Mutating a helical minibinder against a hemerythrin domain protein

A methionine lay on a helical face of the target, its greasy side chain surrounded by glutamates and an arginine. That target was a hemerythrin domain-containing protein from Sphingomonadaceae, and the binder was a pair of helices, 64 residues in all. Nothing here was measured: a model predicted the structures, and its scoring of the interface supplied every outcome.

Target sequence: MQKYETLITEHDHLDMLAERLSLTVGGRPDVEAAVHARSSLSMALNDHIEREDRRLYDGLIRKRDDGSPAAAALFHESFADLAACWDAYLHDWDADCIGIDWASFAEETVMMMERLRARIAEENGLLYRRALPRGRTPLPSTA

Starting binder: MEEIRRLLDEIRRLSRLRDALQAAYLRAKRESSSEAPEIYRRYEEVFREYSRVFAAAIDAILRD

Predicted starting complex, target first:
């Protein structure tokens, strides 16, 4: 069963897209580039969340019937919280708003990307410890 | 069971606090408030604590 390798690959892709968006908003104001980079991330994130709910929670957490309702609740609620923050961020920062206040947009974007990347690291921690053979976790070095 | 429940409750509390501090920081920045740096420092402290408690919850779940 290699479905968890797919999740790890998707996490790497999301991390790359998040870094790209962070770099984009850290440069000169460029609304079109920012909207494009964010749209790419948004599409990948939405697809990933749907697949992760089926693969991680149903296959790894929910199948543990000895006490794992608490684990399922943890992952469900933290995803719901992130998704709500993401939706609010998208609503607050349409292209017109980005153009009006690039500095505030850039600040919120960097904070949003920090949250996303931290969440990815948390999920990778579970996947490596639970879904992969016990040995050592192939985590990236400190950035 | 009680440990995992407690950790989950703490994660929920820290998540709400992190979100509130993020919103407060962004408002303070837009308003050029002199409190913005302190709010950001508090946000970072809560964010680190959230991450620590989340990792502890994962460890507790994996310990059966």
């Amino acid at each position: 069963m290699q479905k968890y390798e797919t999740l790890i690959t998707e996490h790497d892709h999301l991390d790359m897209l998040a870094e790209r968006l962070s770099l984009t908003v850290g440069g000169r104001p460029d609304v079109e580039a920012a909207v494009h980079a964010r749209s790419s991330l948004s599409m990948a994130l939405n697809d990933h969340i749907e697949r992760e709910d089926r693969r991680l929670y149903d296959g790894l957490i929910r199948k543990r019937d000895d006490g794992s309702p608490a684990a399922a609740a943890l992952f469900h609620e933290s995803f719901a919280d992130l998704a709500a923050c993401w939706d609010a961020y998208l609503h607050d920062w349409d292209a017109d708003c980005i153009g009006i206040d690039w500095a505030s947009f850039a600040e919120e974007t960097v904070m949003m990307m920090e949250r996303l990347r931290a969440r990815i690291a948390e999920e990778n921690g579970l996947l490596y410890r639970r879904a992969l053979p016990r040995g050592r976790t192939p985590l990236p070095s400190t950035a | 069971m009680e440990e995992i429940r407690r950790l989950l409750d703490e994660i929920r509390r820290l998540s709400r606090l992190r979100d509130a501090l993020q919103a407060a920081y962004l408002r303070a920045k837009r308003e050029s408030s002199s409190e913005a740096p302190e709010i950001y420092r508090r946000y970072e402290e809560v964010f680190r604590e959230y991450s620590r408690v989340f990792a502890a919850a994962i460890d507790a779940i994996l310990r059966d």

The methionine, target Met111, was ringed by binder Gln22, Tyr25, Leu26, Tyr40 and Tyr43. Farther along, binder Leu8, Ile11 and Phe54 covered a hydrophobic patch around target Leu74. Each step mutated the best design so far.

Step 1. With arginine in place of Lys29 and lysine in place of Phe47, predicted binding was essentially unchanged. Arg29 preserved a salt bridge to target Glu107. Lys47 exchanged packing against target Glu114, Arg115 and Ala118 for a salt bridge to Glu114, while binder Gln22 lost its hydrogen bond. Gains and losses may have cancelled, and the starting design was retained.

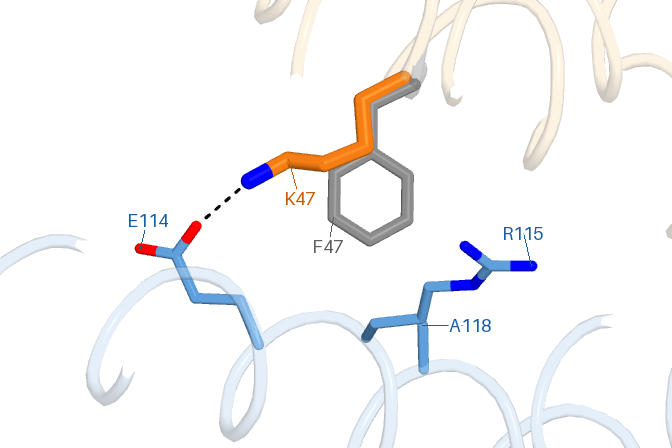
Lysine in place of Phe47 near target Glu114, Arg115 and Ala118, with the old side chain gray, the new one orange and target residues blue. These views use one predicted model apiece and draw its polar contacts as dashes; the text counts only contacts that most of the models share.

Step 2. Leucine in place of Arg30, isoleucine in place of Glu44 and glutamine in place of Ala57 greatly reduced predicted binding. Arg30 had rested against target Ser104, whereas the other two made little contact. The variant could not be placed reliably, leaving the cause unclear.

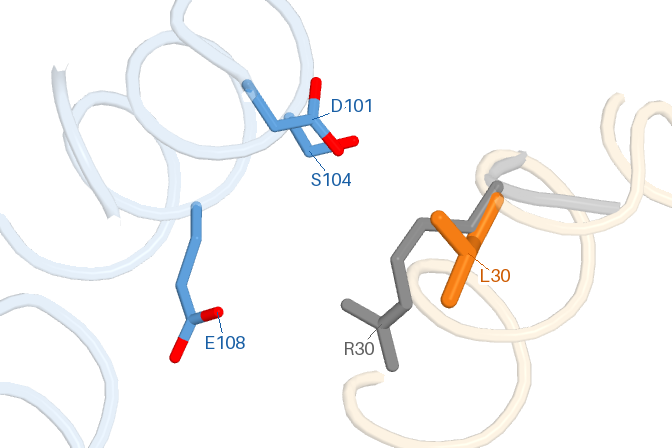
Leucine in place of Arg30, overlaid on the earlier pose, near target Asp101, Ser104 and Glu108.

Step 3. Phenylalanine in place of both Tyr25 and Ile58, with tyrosine in place of Asp64, was predicted to impair binding. Phe25 still touched target Met111 but lacked the hydroxyl that had bonded to target Glu107, and binder Ile11 left target Leu74. These losses perhaps outweighed the new contact of Phe58 with target Phe75. Tyr64 found no lasting partner.

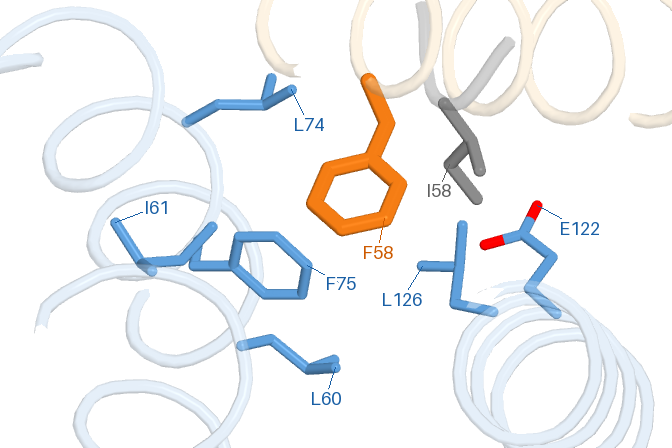
Phenylalanine in place of Ile58, near target Phe75 and Leu126.

Step 4. Aspartate in place of both Arg18 and Gln22 was expected to make a far weaker binder. Acids near target Arg115 might seem suitable, but no dependable binding geometry emerged. Possibly the surrounding target glutamates repelled them.

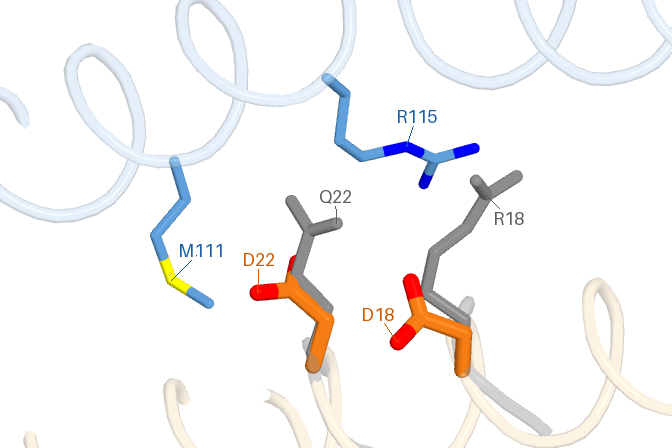
Aspartate in place of Arg18 and Gln22, overlaid on the earlier pose, near target Met111 and Arg115.

Step 5. A variant with phenylalanine in place of Met1 and leucine in place of Phe54 was predicted to bind more weakly. Its placement was uncertain. Met1 had held no stable contact, but Phe54 had spanned target Leu74, Phe75, Ser78 and Glu122, a surface that leucine may have covered less well.

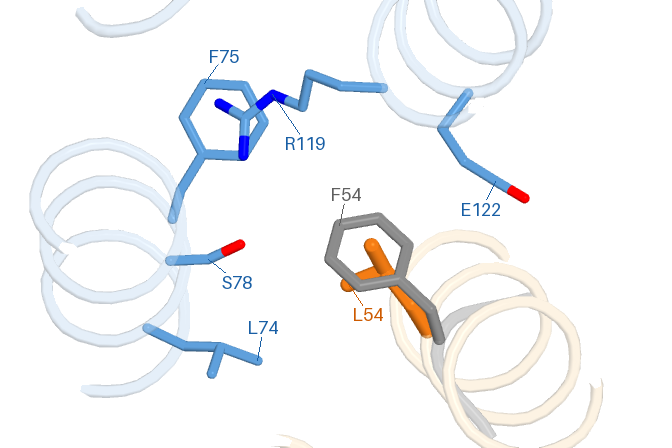
Leucine in place of Phe54, near target Leu74, Phe75, Ser78 and Glu122.

Step 6. Threonine in place of Gln22 and lysine in place of Arg30 improved predicted binding. Thr22 stayed against target Met111 but gave up the hydrogen bond to target Arg115, and Lys30 only grazed target Asp101 and Ser104. The benefit may have been indirect, since binder Tyr43 gained a hydrogen bond to target Glu114. Both mutations were carried forward.

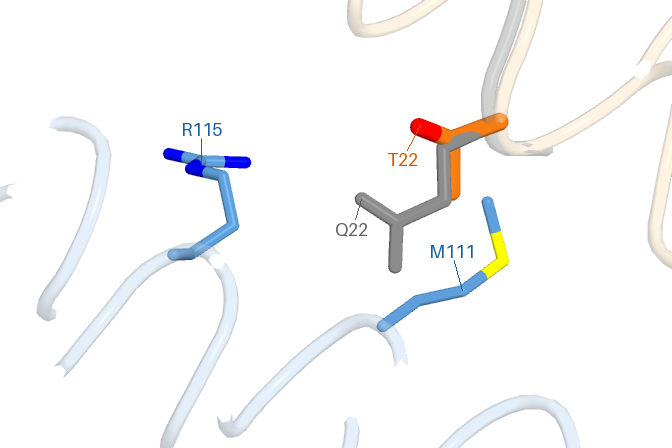
Threonine in place of Gln22, near target Met111 and Arg115.

Step 7. Isoleucine in place of Leu8, glutamate in place of Tyr25 and valine in place of Ile58 were far inferior by the score. No convincing complex formed. Glu25 may have been repelled by target Glu107, the tyrosine's hydrogen-bond partner, while the other mutations could have loosened packing on target Leu74 and Phe75.

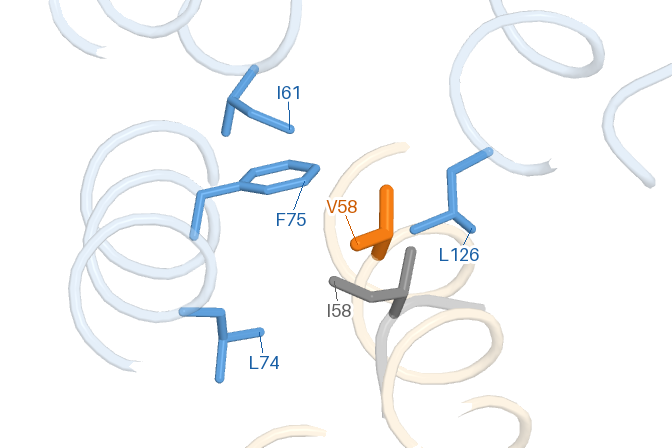
Valine in place of Ile58, near target Leu74, Phe75 and Leu126.

Step 8. With alanine in place of both Leu26 and Asp59, and leucine in place of Ile61, predicted binding was sharply reduced. The binder's position became doubtful. The alanines removed side chains that had packed against target Met111 and paired with target Arg129, and either loss could have mattered. Binder Ile61 had touched target Gly67 and Ala71.

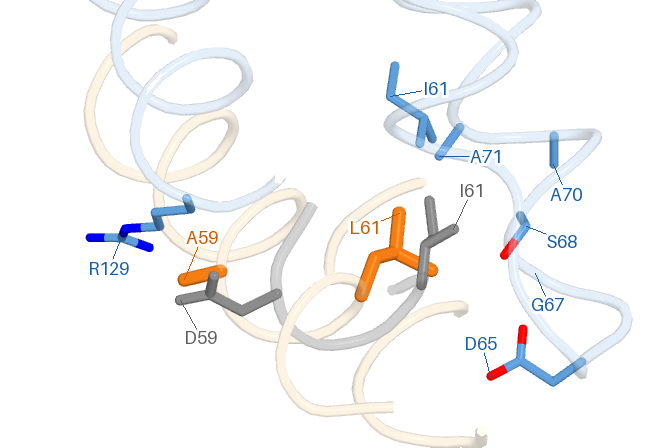
Leucine in place of Ile61 and alanine in place of Asp59, near target Gly67, Ala71 and Arg129.

Step 9. Phenylalanine in place of Arg12 and tryptophan in place of Phe54 were predicted to impair binding severely. Phe12 touched target Glu77 but could not keep the salt bridge. Target Phe75 lost its contacts with binder positions 54 and 58, suggesting that the larger ring fitted the patch poorly.

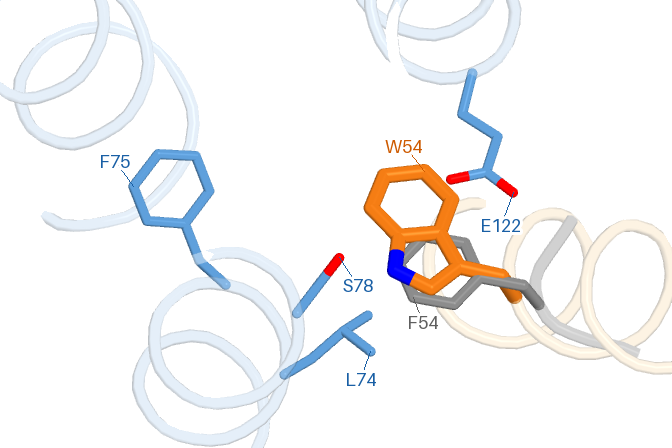
Tryptophan in place of Phe54, near target Leu74, Phe75, Ser78 and Glu122.

Step 10. Arginine in place of Tyr25, leucine in place of Phe47 and tyrosine in place of Phe54 gave a design expected to be a much weaker binder. Aromatic residues facing target Met111, Ala118 and Phe75, respectively, all changed at once. Without a trustworthy structure, none could be singled out.

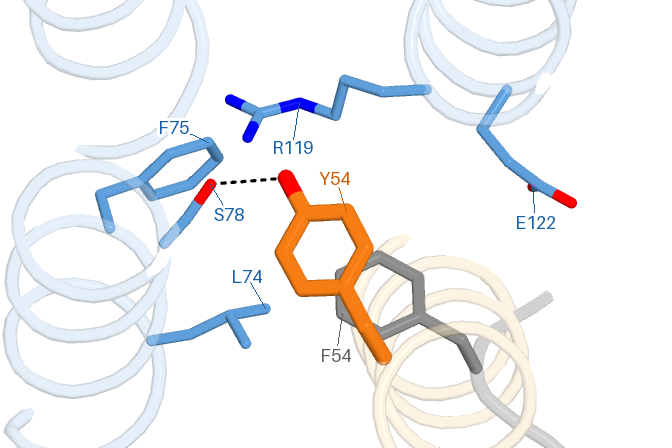
Tyrosine in place of Phe54, near target Leu74, Phe75, Ser78 and Glu122.

Step 11. With arginine in place of both Lys30 and Tyr50, and glutamine in place of Glu44, the design was predicted to bind more tightly. Tyr50 had only brushed target Ser78 and Glu122, whereas Arg50 hydrogen-bonded to the first and formed a salt bridge with the second. The restored Arg30 paired with target Asp101, and Gln44 stayed out of contact. Better charge matching plausibly outweighed some lost packing by binder Phe54 and Ile58. All three mutations were kept.

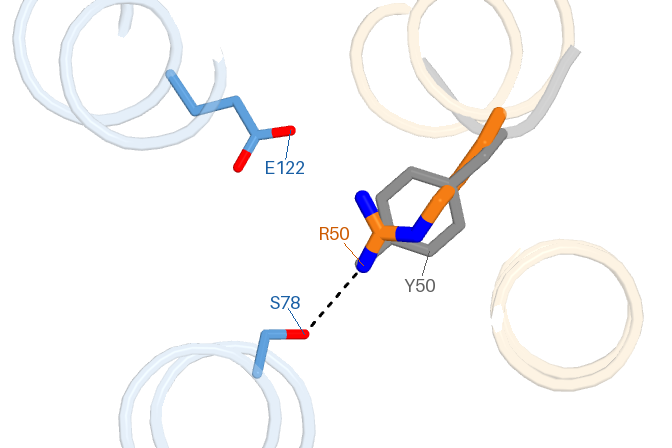
Arginine in place of Tyr50, near target Ser78 and Glu122.

Step 12. Tyrosine in place of Ile4 and tryptophan in place of Arg12 greatly reduced predicted binding. Tyr4 gained a hydrogen bond to target Ser68 and packing against target Ala71. Trp12, however, lost both the contact with target Leu74 and the salt bridge to target Glu77, again hinting that this charge pair mattered.

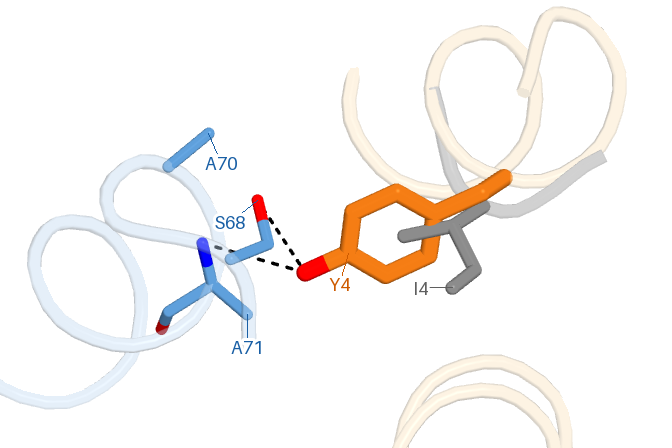
Tyrosine in place of Ile4, near target Ser68, Ala70 and Ala71.

Step 13. Isoleucine in place of Leu26 and arginine in place of Leu62 were inferior by the score. Leu26 had reached target Glu107, Glu108 and Met111, but isoleucine, which branches nearer the backbone, reached only Glu108. Arg62 kept target Arg129 and lost target Arg130. The binder also shifted, bringing its Asp19 near target Asp81, a possible source of repulsion.

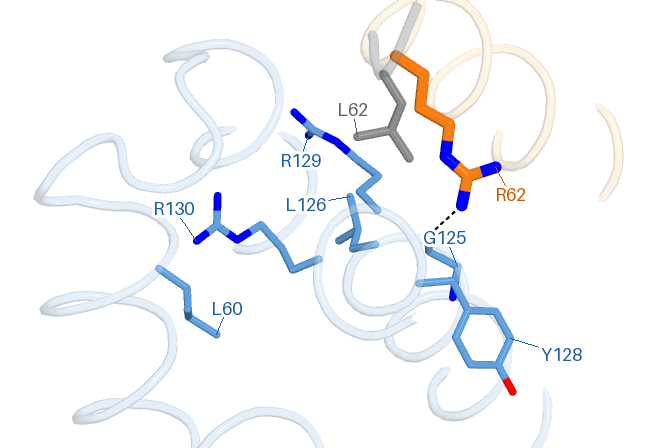
Arginine in place of Leu62, near target Leu126, Arg129 and Arg130.

Step 14. Phenylalanine in place of Leu8, histidine in place of Tyr25 and alanine in place of Leu62 were predicted to improve binding. Leu8 had touched target Ala70, Ala71 and Leu74; as the binder moved, Phe8 lay across target Leu74, Phe75 and Ser78, perhaps filling that patch better. His25 preserved the hydrogen bond to target Glu107 and the packing against target Met111, while Ala62 retained only target Arg129. Binder Met1, Tyr40 and Phe54 gained contacts, and Ile11, Arg12 and Lys29 lost some. The three mutations went forward together.

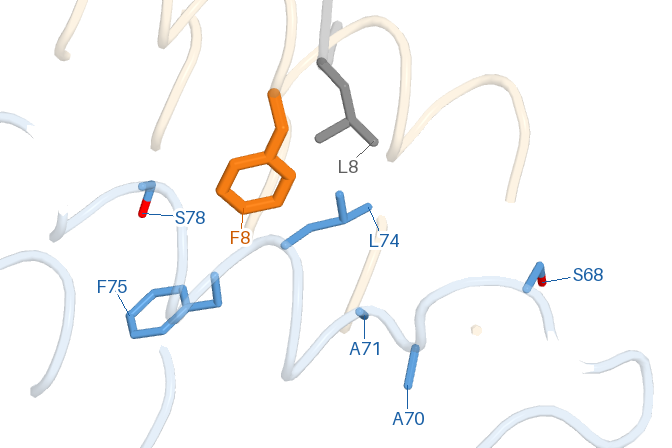
Phenylalanine in place of Leu8, near target Leu74, Phe75 and Ser78.

Step 15. With leucine in place of Tyr40, glutamate in place of Asp59 and alanine in place of Ile61, predicted binding was reduced. Glu59 maintained the salt bridge to target Arg129. Leu40 lost target Met111, and Ala61 traded a backbone hydrogen bond with target Arg130 for contact with target Phe75. New contacts by binder Arg50 and Ile58 apparently did not compensate.

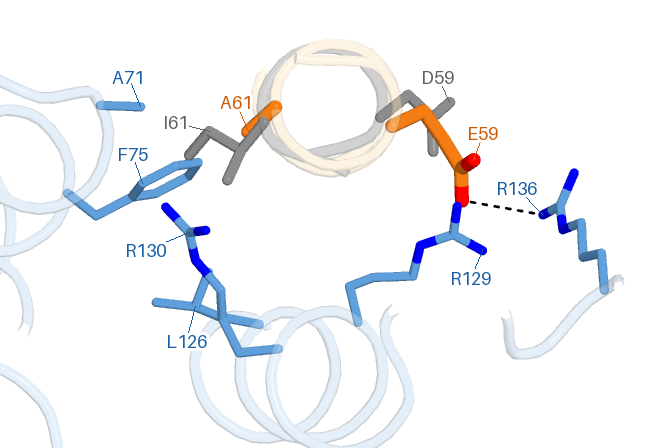
Alanine in place of Ile61 and glutamate in place of Asp59, near target Phe75, Arg129 and Arg130.

Step 16. Tyrosine in place of Phe8, alanine in place of Thr22 and valine in place of Tyr43 gave a variant predicted to bind far more weakly. Its arrangement on the target was unresolved. Shrinking positions 22 and 43 may have uncovered target Met111, valine could not supply the hydrogen bond to target Glu114, and Tyr8 added a hydroxyl that might be costly to bury.

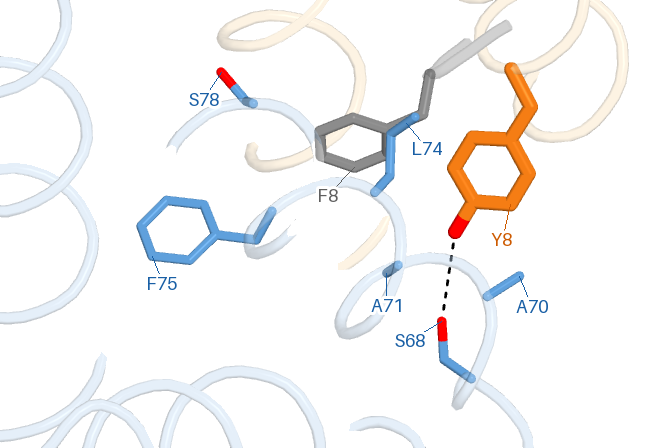
Tyrosine in place of Phe8, near target Leu74, Phe75 and Ser78.

The best design overall came from step 14 and was expected to be a far stronger binder than the start, with a confidently modelled interface. It differed by Phe8, Thr22, His25, Gln44, Arg50 and Ala62.

Final binder: MEEIRRLFDEIRRLSRLRDALTAAHLRAKRESSSEAPEIYRRYQEVFRERSRVFAAAIDAIARD

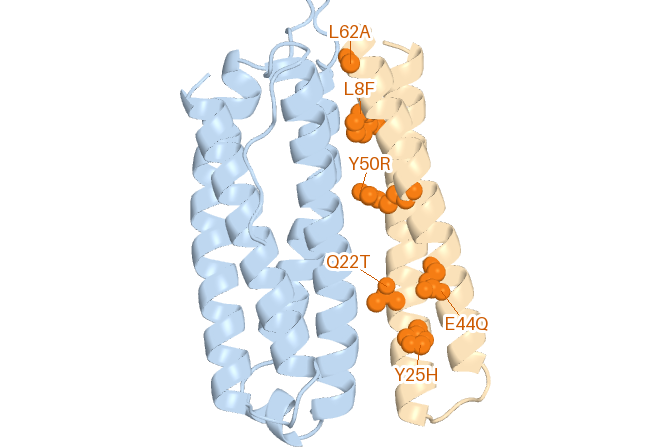
The whole final complex, with the target pale blue, the binder pale orange and side chains that differ from the start as orange spheres.

Because mutations always came in groups, the preferences of single positions remained inferences. The predictions favored covering two hydrophobic areas. Around target Met111, that meant binder Thr22, Leu26, Tyr40 and Tyr43, plus a ring at position 25 able to hydrogen-bond to target Glu107. Over target Leu74 and Phe75, it meant phenylalanine at binder positions 8 and 54.

Around those areas, the predictions favored opposite charges: binder arginines at 12, 30 and 50 toward target Glu77, Asp101 and Glu122, and binder aspartates at 19 and 59 toward target Arg115 and Arg129, although the Arg12 pairing was absent from the final model. They disfavored combinations that trimmed the side chains around the methionine, added acids at binder positions 18, 22 or 25, replaced binder Phe54, or put an aromatic residue in place of binder Arg12.